Nanobody design against Pneumocystis cytochrome c oxidase assembly factor 6

Target, cytochrome c oxidase assembly factor 6 from Pneumocystis: MISIVNIPPTKSQRERCWEARDIFFQCLDKHSIVNPMTQIEKIHSLCSSEEENFRNNCAKSWIEYFKKKRVIDFQKGFYEKLK

Starting nanobody, numbered sequentially along the chain: QVQLVESGGGLVQAGGSLKVSCAASGRISDNYLEAWFRQAPGKEREFVSGITYDGLTFYADSVKGRFTISRDNTKNTVSLQMDSLKPEDTAVYYCAALRYDLYGSSISPSADYWGQGTQVTVSS

Here is the predicted structure of the unmutated complex.
């Protein structure tokens, strides 16, 4: 019997994760939340269902990666506007 | 209406340090970035540093590594610690609050509030 530990996600699983990420990040955008790693209570108040969906459809390491990337992308975009 | 008041400017020798502070008289929404701009005589106003409500920081390349921005939300105060000052840093420093909009394809910061400025002079 083969253990199903650490199997890479399928294309369909990746697409569900990315869709859940986009829905969650759209909720963050709507409420002007840039950094989802620091505004925990605001997210629970305003975007709890989207956060749960994101958590349920993405591996934890991908969730951490996308949250960090969001902050980096915001910083890059802001610097570009100030140049 | 929110009023921004700068303090802490002055004259300092090159290589020295100075701290400027910005106090807000009212509540600034958390979709604002509070920022420092500076303007030297005969030059256009330029961005120096900024900080979001939740502490994300920004620096112009010319000040990175020398200046440190910080926020005290309990006092509604944003401070800019300026180290290793150069004569080129001589300017009027302005505190500003920039609204940003995360909807759409780009960030469009808009400076809704400005302070009156504080002079920083760095002598050689």
């Amino acid at each position: 019997m083969i253990s199903i530990v650490n199997i890479p996600p399928t294309k369909s699983q990746r697409e569900r994760c990315w869709e859940a990420r986009d829905i969650f990040f759209q909720c963050l955008d709507k409420h002007s939340i840039v950094n989802p790693m620091t505004q925990i209570e605001k997210i629970h108040s305003l975007c709890s269902s989207e956060e749960e969906n994101f958590r349920n459809n993405c591996a934890k390491s991908w969730i951490e990666y996308f949250k960090k990337k969001r902050v980096i992308d915001f910083q890059k975009g802001f610097y570009e506007k100030l140049k | 209406q929110v009023q921004l008041v700068e303090s802490g400017g002055g004259l300092v020798q090159a290589g020295g340090s100075l701290k400027v502070s910005c106090a807000a008289s009212g509540r600034i929404s958390d979709n604002y970035l509070e920022a420092w701009f500076r303007q030297a005589p005969g030059k256009e106003r330029e961005f120096v540093s900024g900080i979001t409500y939740d502490g994300l920081t920004f620096y112009a390349d010319s000040v990175k590594g020398r200046f440190t921005i910080s926020r005290d939300n309990t006092k509604n105060t944003v401070s800019l610690q300026m180290d290793s000052l150069k004569p080129e840093d001589t300017a009027v420093y302005y505190c500003a609050a920039l609204r940003y909009d995360l909807y759409g394809s780009s960030i469009s910061p808009s400076a809704d509030y400005w302070g009156q400025g504080t002079q920083v002079t760095v002598s050689s």

All structures and binding outcomes here were computed, and none was checked by experiment.

Round 1 tried L33Y/D54G/L56V. In the starting binder, Leu33 lay against target Phe78, Asp54 hydrogen-bonded to target Thr38 and touched Gln39, and Leu56 met target Val71, Phe74 and Gln75. The variant ranked far worse, leaving the start as the incumbent. It could not be placed reliably on the target, so contacts could not show which change was responsible.

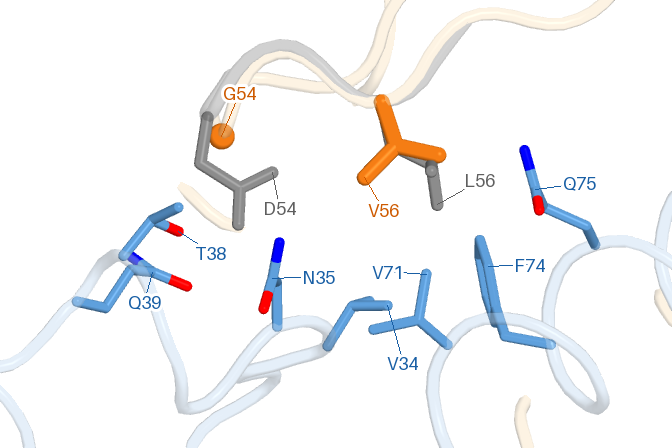
L56V and D54G overlaid on the earlier pose near target Thr38, Gln39, Val71 and Phe74, with old side chains gray, new ones orange and target residues blue. Each close-up shows one of several predicted models, with close polar atoms joined by dashes; some don't hold up in repeat predictions, and the text doesn't count them.

Round 2 made L102V in CDR3, where the leucine touched target Asp29, Ser32, Val34 and Phe74. The change was predicted to be harmful and was dropped. No dependable binding geometry emerged, though valine may have been too short to span these residues.

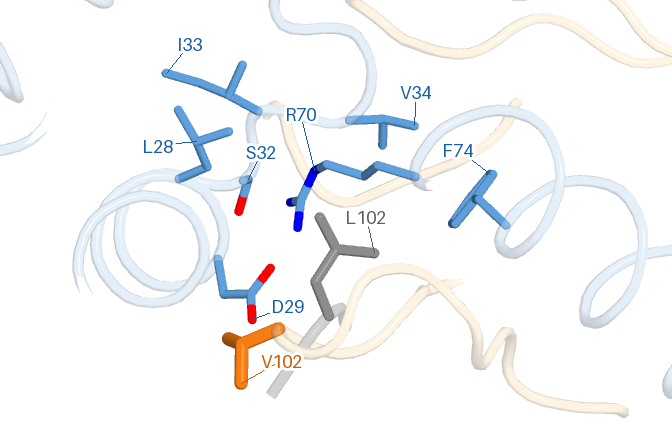
L102V beside target Asp29, Ser32, Val34 and Phe74.

Round 3 tested L56V alone, shortening the CDR2 leucine that rested on the target helix at Val71, Phe74 and Gln75. The modelled interaction got much stronger, and this became the incumbent. Val56 touched target Val34, Val71 and Gln75, while binder Asp54 gained hydrogen bonds to the backbone of target Val34 and Asn35. Binder Ile107 and Pro109 lost target Gly77 and Phe78, respectively. The smaller side chain probably let CDR2 settle against the target loop, a benefit hidden by the accompanying changes in round 1.

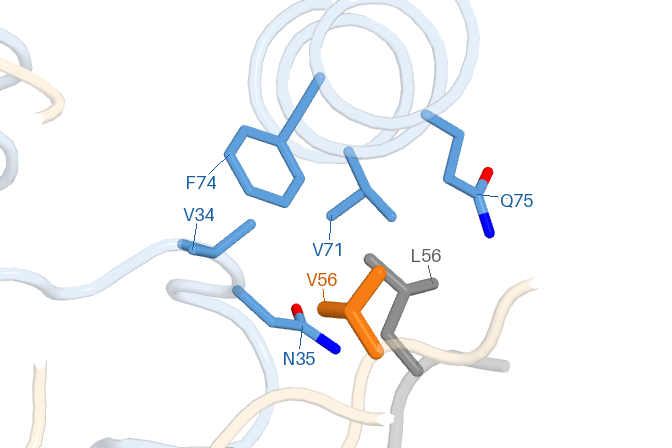
L56V among target Val34, Asn35, Val71, Phe74 and Gln75.

Round 4 introduced D54T/F58M/Y59W in CDR2. Asp54 held those new hydrogen bonds, Phe58 contacted target Phe74, Gln75, Phe78 and Tyr79, and Tyr59 made a backbone hydrogen bond to target Tyr79. The variant was predicted to bind far worse. Met58 and Trp59 preserved the old contacts, but Thr54 kept only target Gln39. Losing the bonds to the loop was a plausible cause, although D54T was not tested separately.

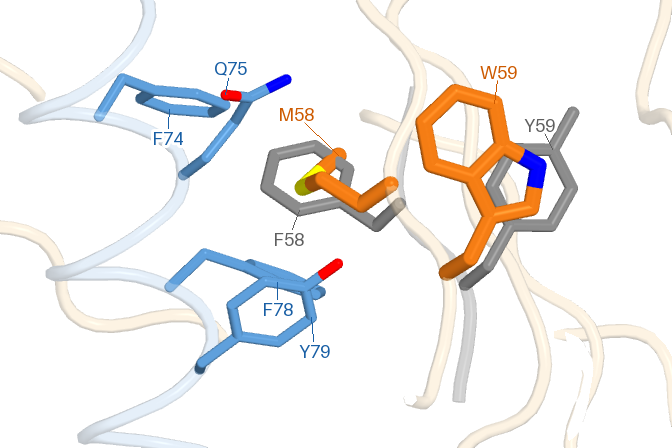
F58M and Y59W with target Phe74, Gln75, Phe78 and Tyr79.

Round 5 applied Y100F/S105L/S106A to CDR3. Tyr100 touched target Val34 and Phe74, Ser105 had no lasting partner, and Ser106 grazed target Lys81. The set was predicted to be harmless but offered no gain, and the incumbent stayed. Phe100 and Ala106 reproduced the old contacts and Leu105 only brushed target Phe74, suggesting that the removed hydroxyls contributed little.

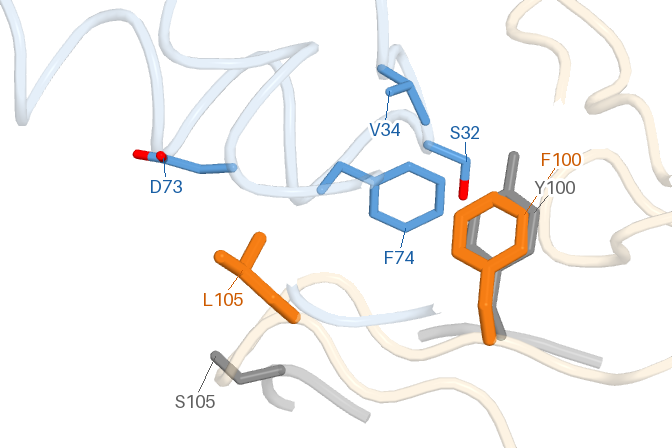
Y100F and S105L near target Ser32, Val34, Asp73 and Phe74.

Round 6 combined Y100F/Y103R/S105G. Binder Tyr100 sat against target Val34 and Phe74, binder Tyr103 lay along target Asp29 and Lys30, and binder Ser105 made no regular contact. The variant ranked better, and all three changes were carried forward. The contact partners were unchanged and did not explain the gain. Arginine may have complemented the charge of target Asp29, or glycine may have eased the loop's turn, but no single change could be credited.

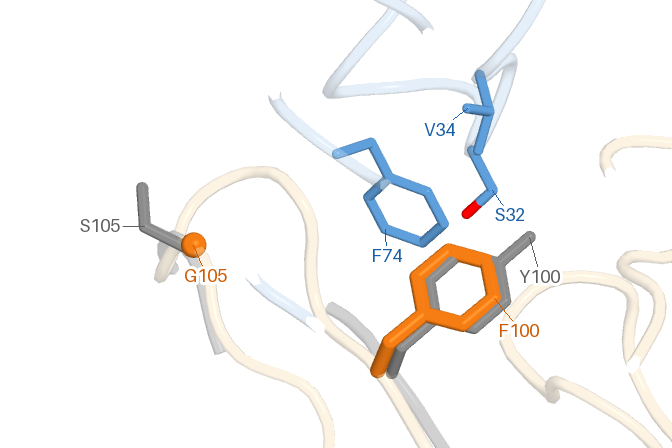
Y100F and S105G with target Ser32, Val34 and Phe74.

Round 7 made F58Y, adding a hydroxyl to the binder ring that lay among target Phe74, Gln75, Phe78 and Tyr79. The modelled interaction got much weaker. The nanobody moved, placing Tyr58 against target Lys76, Tyr79 and Glu80 and breaking the salt bridge from binder Asp30 to target Lys42. The original site apparently could not accommodate the extra length and polarity.

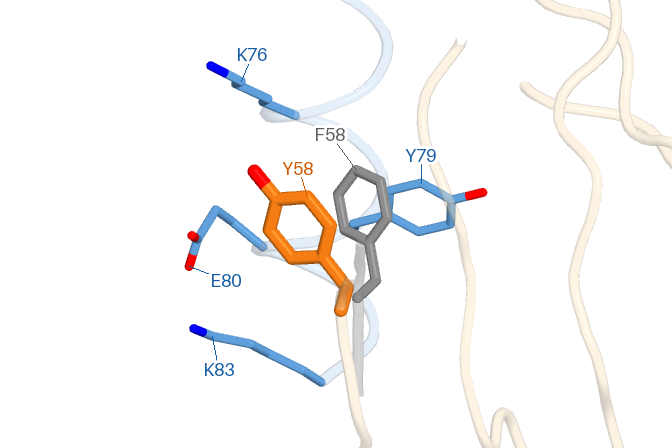
F58Y near target Lys76, Tyr79 and Glu80, with the old binder superimposed on the new pose.

Round 8 tried E34L/I107P/D112T. Of these binder residues, only Ile107 consistently touched the target, at Phe74 and Phe78. The combination ranked worse. Pro107 kept only target Phe78, and binder Asp54 lost a backbone hydrogen bond to target Thr38, although binder Pro109 gained target Lys81 and Leu82. Proline may have distorted CDR3, but removing the two acidic side chains could also have mattered.

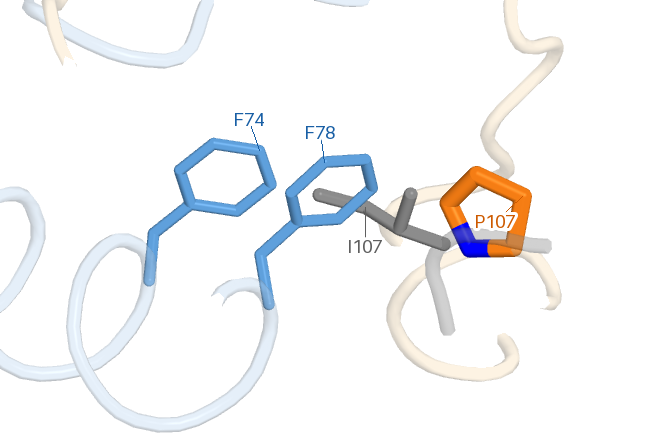
I107P beside target Phe74 and Phe78.

Round 9 made L33M in CDR1, where the leucine leaned on target Phe78. Predicted binding was about the same, and leucine stayed. Met33 held that contact and binder Pro109 picked up target Lys81. Either hydrophobic side chain seemed able to cover the aromatic ring.

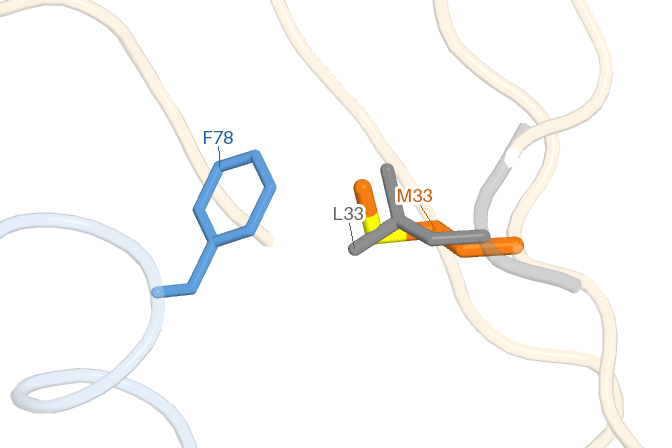
L33M next to target Phe78.

Round 10 tested Y59Q, at the binder residue whose backbone bonded to target Tyr79. The variant ranked level with the incumbent and was not kept. Gln59 made the same bond, presumably because a main-chain interaction did not require the ring.

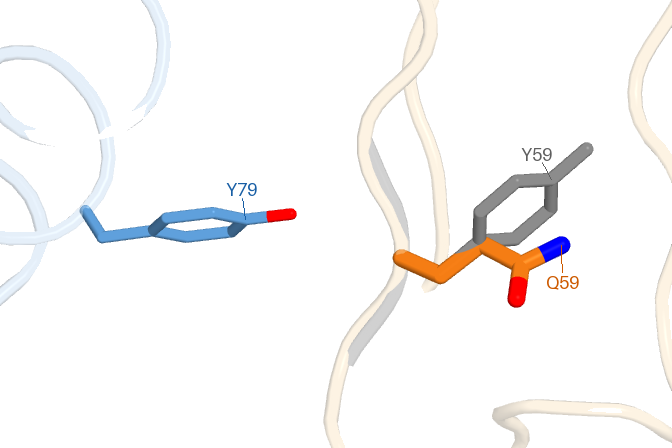
Y59Q next to target Tyr79.

Round 11 brought T52V/F58L/Y59V into CDR2. Thr52 touched target Phe74, Phe58 met target Phe74, Gln75, Phe78 and Tyr79, and Tyr59 bonded to target Tyr79. The modelled interaction was essentially unchanged, so the incumbent stood. Val52 kept target Phe74, Leu58 let go of it, and Val59 lost the backbone bond. Binder Val56 gained target Asn35 and Phe74, so gains and losses may have cancelled.

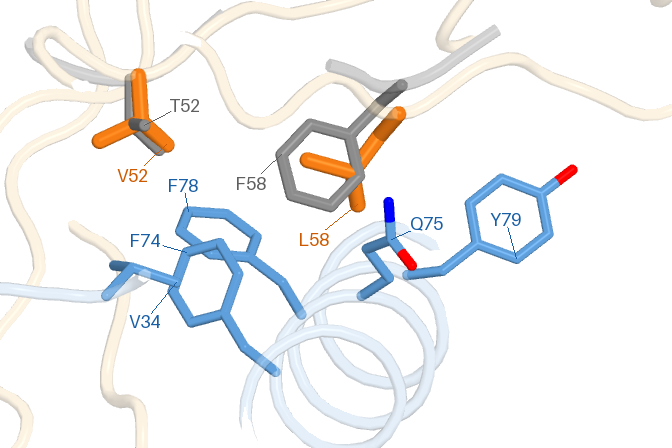
F58L and T52V among target Val34, Phe74, Gln75, Phe78 and Tyr79.

Round 12 introduced D30Y/L33Q/T57I. On the binder, Asp30 paired with target Lys42, Leu33 covered target Phe78, and Thr57 made a backbone hydrogen bond to target Gln75. The set was predicted to be very harmful. The nanobody settled differently, with Tyr30 on target Ser32, Gln33 against target Phe74 and Phe78, and Ile57 disengaged. The lost salt bridge, the lost hydrogen bond and a polar amide on an aromatic patch could each have contributed.

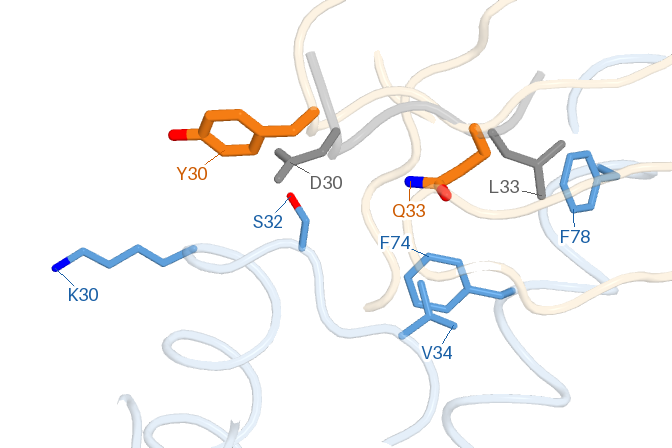
D30Y and L33Q near target Ser32, Phe74 and Phe78, with the old binder overlaid on the new pose.

Round 13 made F58L by itself, replacing the binder ring that contacted target Phe74, Gln75, Phe78 and Tyr79. The variant was predicted to bind better and became the incumbent. Leu58 retained all but target Phe74, which binder Val56 now reached along with target Asn35. A smaller hydrophobe probably let CDR2 fit more snugly. Unlike in round 11, the backbone bond from binder position 59 survived.

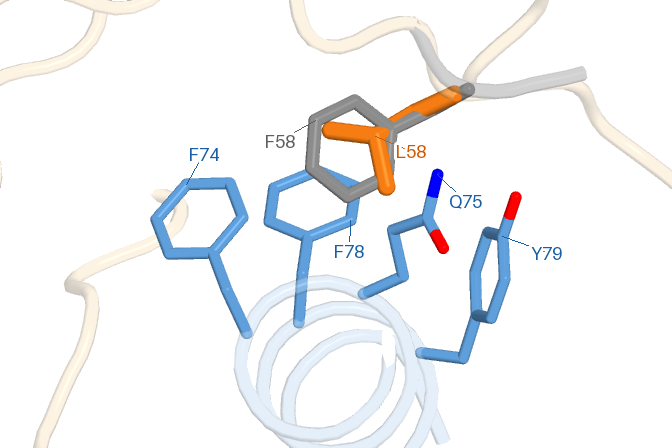
F58L against target Phe74, Gln75, Phe78 and Tyr79.

Round 14 tried Y32L, at a CDR1 tyrosine with no persistent target contact. It ranked about the same and was not adopted. Leu32 also stayed clear of the target, which likely explained the tolerance. The bond from binder Asp54 to target Thr38 disappeared without evident cost.

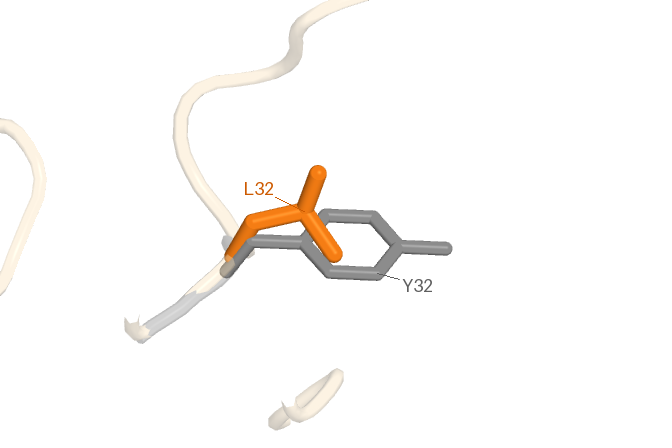
Y32L, with no target residue near enough to be shown.

Round 15 made L58N, where the binder leucine lay against target Gln75, Phe78 and Tyr79. The variant ranked far worse. Asn58 kept only target Tyr79, binder Val56 lost target Asn35, and the backbone bonds from binder Asp54 and Tyr59 to target Thr38 and Tyr79 were gone. Asparagine is close to leucine in size, so its polarity was the likely problem on this aromatic surface.

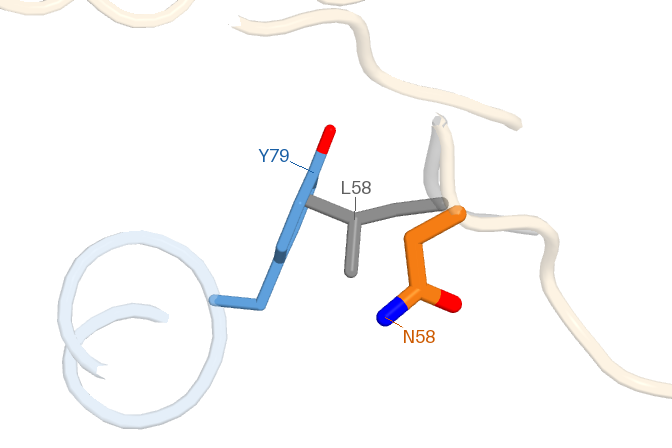
L58N beside target Tyr79, with the old binder superimposed on the new pose.

Round 16 tested G104Y, at a CDR3 glycine that did not regularly engage the target. The change was predicted to be harmless, with no advantage, and glycine was retained. Tyr104 found no stable partner either, so its bulk probably lay outside the interface.

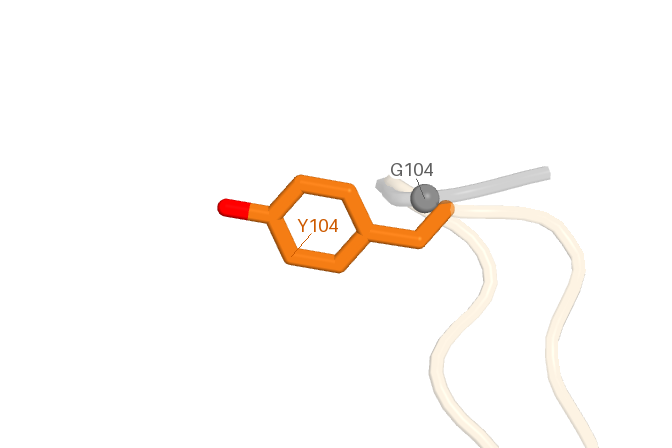
G104Y, with no target residue within drawing range.

Round 17 applied D54S/V56L/Y59K to CDR2. Asp54 bonded to target Val34, Asn35 and Thr38 and touched Gln39, Val56 bridged the target's loop and helix, and Tyr59 bonded to target Tyr79. The modelled interaction became far weaker. Ser54 kept only target Gln39, Leu56 lost target Asn35, and Lys59 scarcely reached target Tyr79. The set probably undid the fit gained in round 3, though the cost could not be divided among the changes.

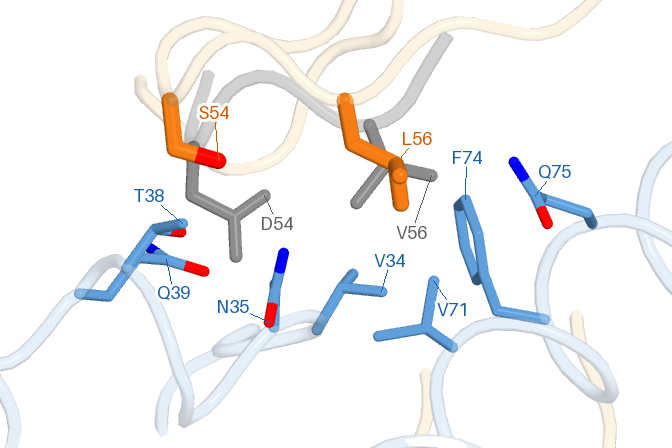
V56L and D54S near target Val34, Asn35, Thr38, Gln39 and Phe74.

Round 18 made L102Q, at the CDR3 leucine spanning target Asp29, Ser32, Val34 and Phe74. The variant was predicted to bind worse. Gln102 held none of these contacts, binder Arg103 lost target Lys30, and binder Asp54 lost its bond to target Thr38. Together with round 2, this suggested that the site needed both reach and nonpolar character.

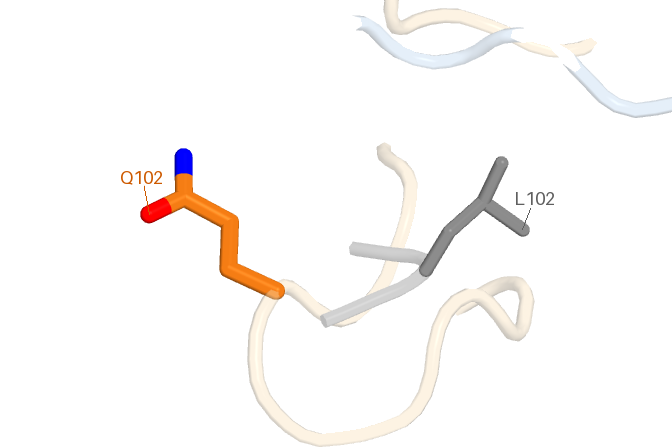
L102Q, with the old binder overlaid on the new pose and no target residue close enough to show.

Round 19 tried L58G, removing the binder side chain that met target Gln75, Phe78 and Tyr79. The change was predicted to be harmful. Gly58 only skimmed target Phe78, and the same neighboring CDR2 contacts were lost as in round 15, while binder Ile107 gained target Leu82. Leucine had probably both covered the helix and steadied CDR2.

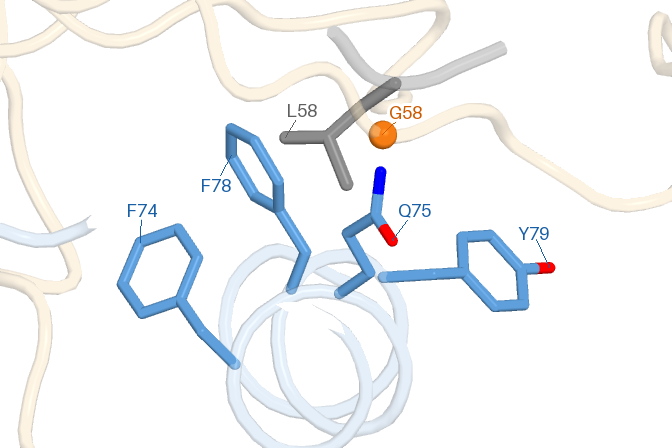
L58G with target Phe74, Gln75, Phe78 and Tyr79.

The best design overall came from round 13, carried L56V/F58L/Y100F/Y103R/S105G, and ranked far better than the start, with a confidently predicted interface.

Final nanobody: QVQLVESGGGLVQAGGSLKVSCAASGRISDNYLEAWFRQAPGKEREFVSGITYDGVTLYADSVKGRFTISRDNTKNTVSLQMDSLKPEDTAVYYCAALRFDLRGGSISPSADYWGQGTQVTVSS

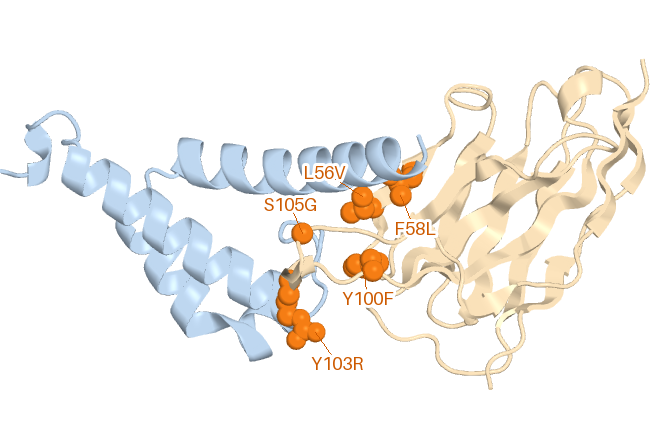
The final complex, with the target pale blue, the binder pale orange and side chains that differ from the start as orange spheres.

The predictions favored a binder that covered the target's aromatic helix face at Phe74, Phe78 and Tyr79 while holding its loop at Val34 and Asn35. The clearest preferences were for modest-sized hydrophobes in CDR2: valine over leucine at binder position 56, and leucine over phenylalanine at 58. Binder Asp54 supplied hydrogen bonds to the target loop, and every variant lacking it ranked far worse, though each carried other changes. In CDR3, position 102 favored leucine, while Phe100, Arg103 and Gly105 were supported only as a group.

Around that core, the favored design kept binder Leu33, Phe47 and Ile107 on target Phe78, a salt bridge from binder Asp30 to target Lys42, and backbone bonds from binder positions 57 and 59 to the helix. L33M, Y59Q, Y32L and G104Y were tolerated without gain. The predictions argued against tyrosine, asparagine or glycine at binder position 58, a shorter or polar side chain at 102, and combinations that gave up Asp30 or Asp54 or put proline at 107.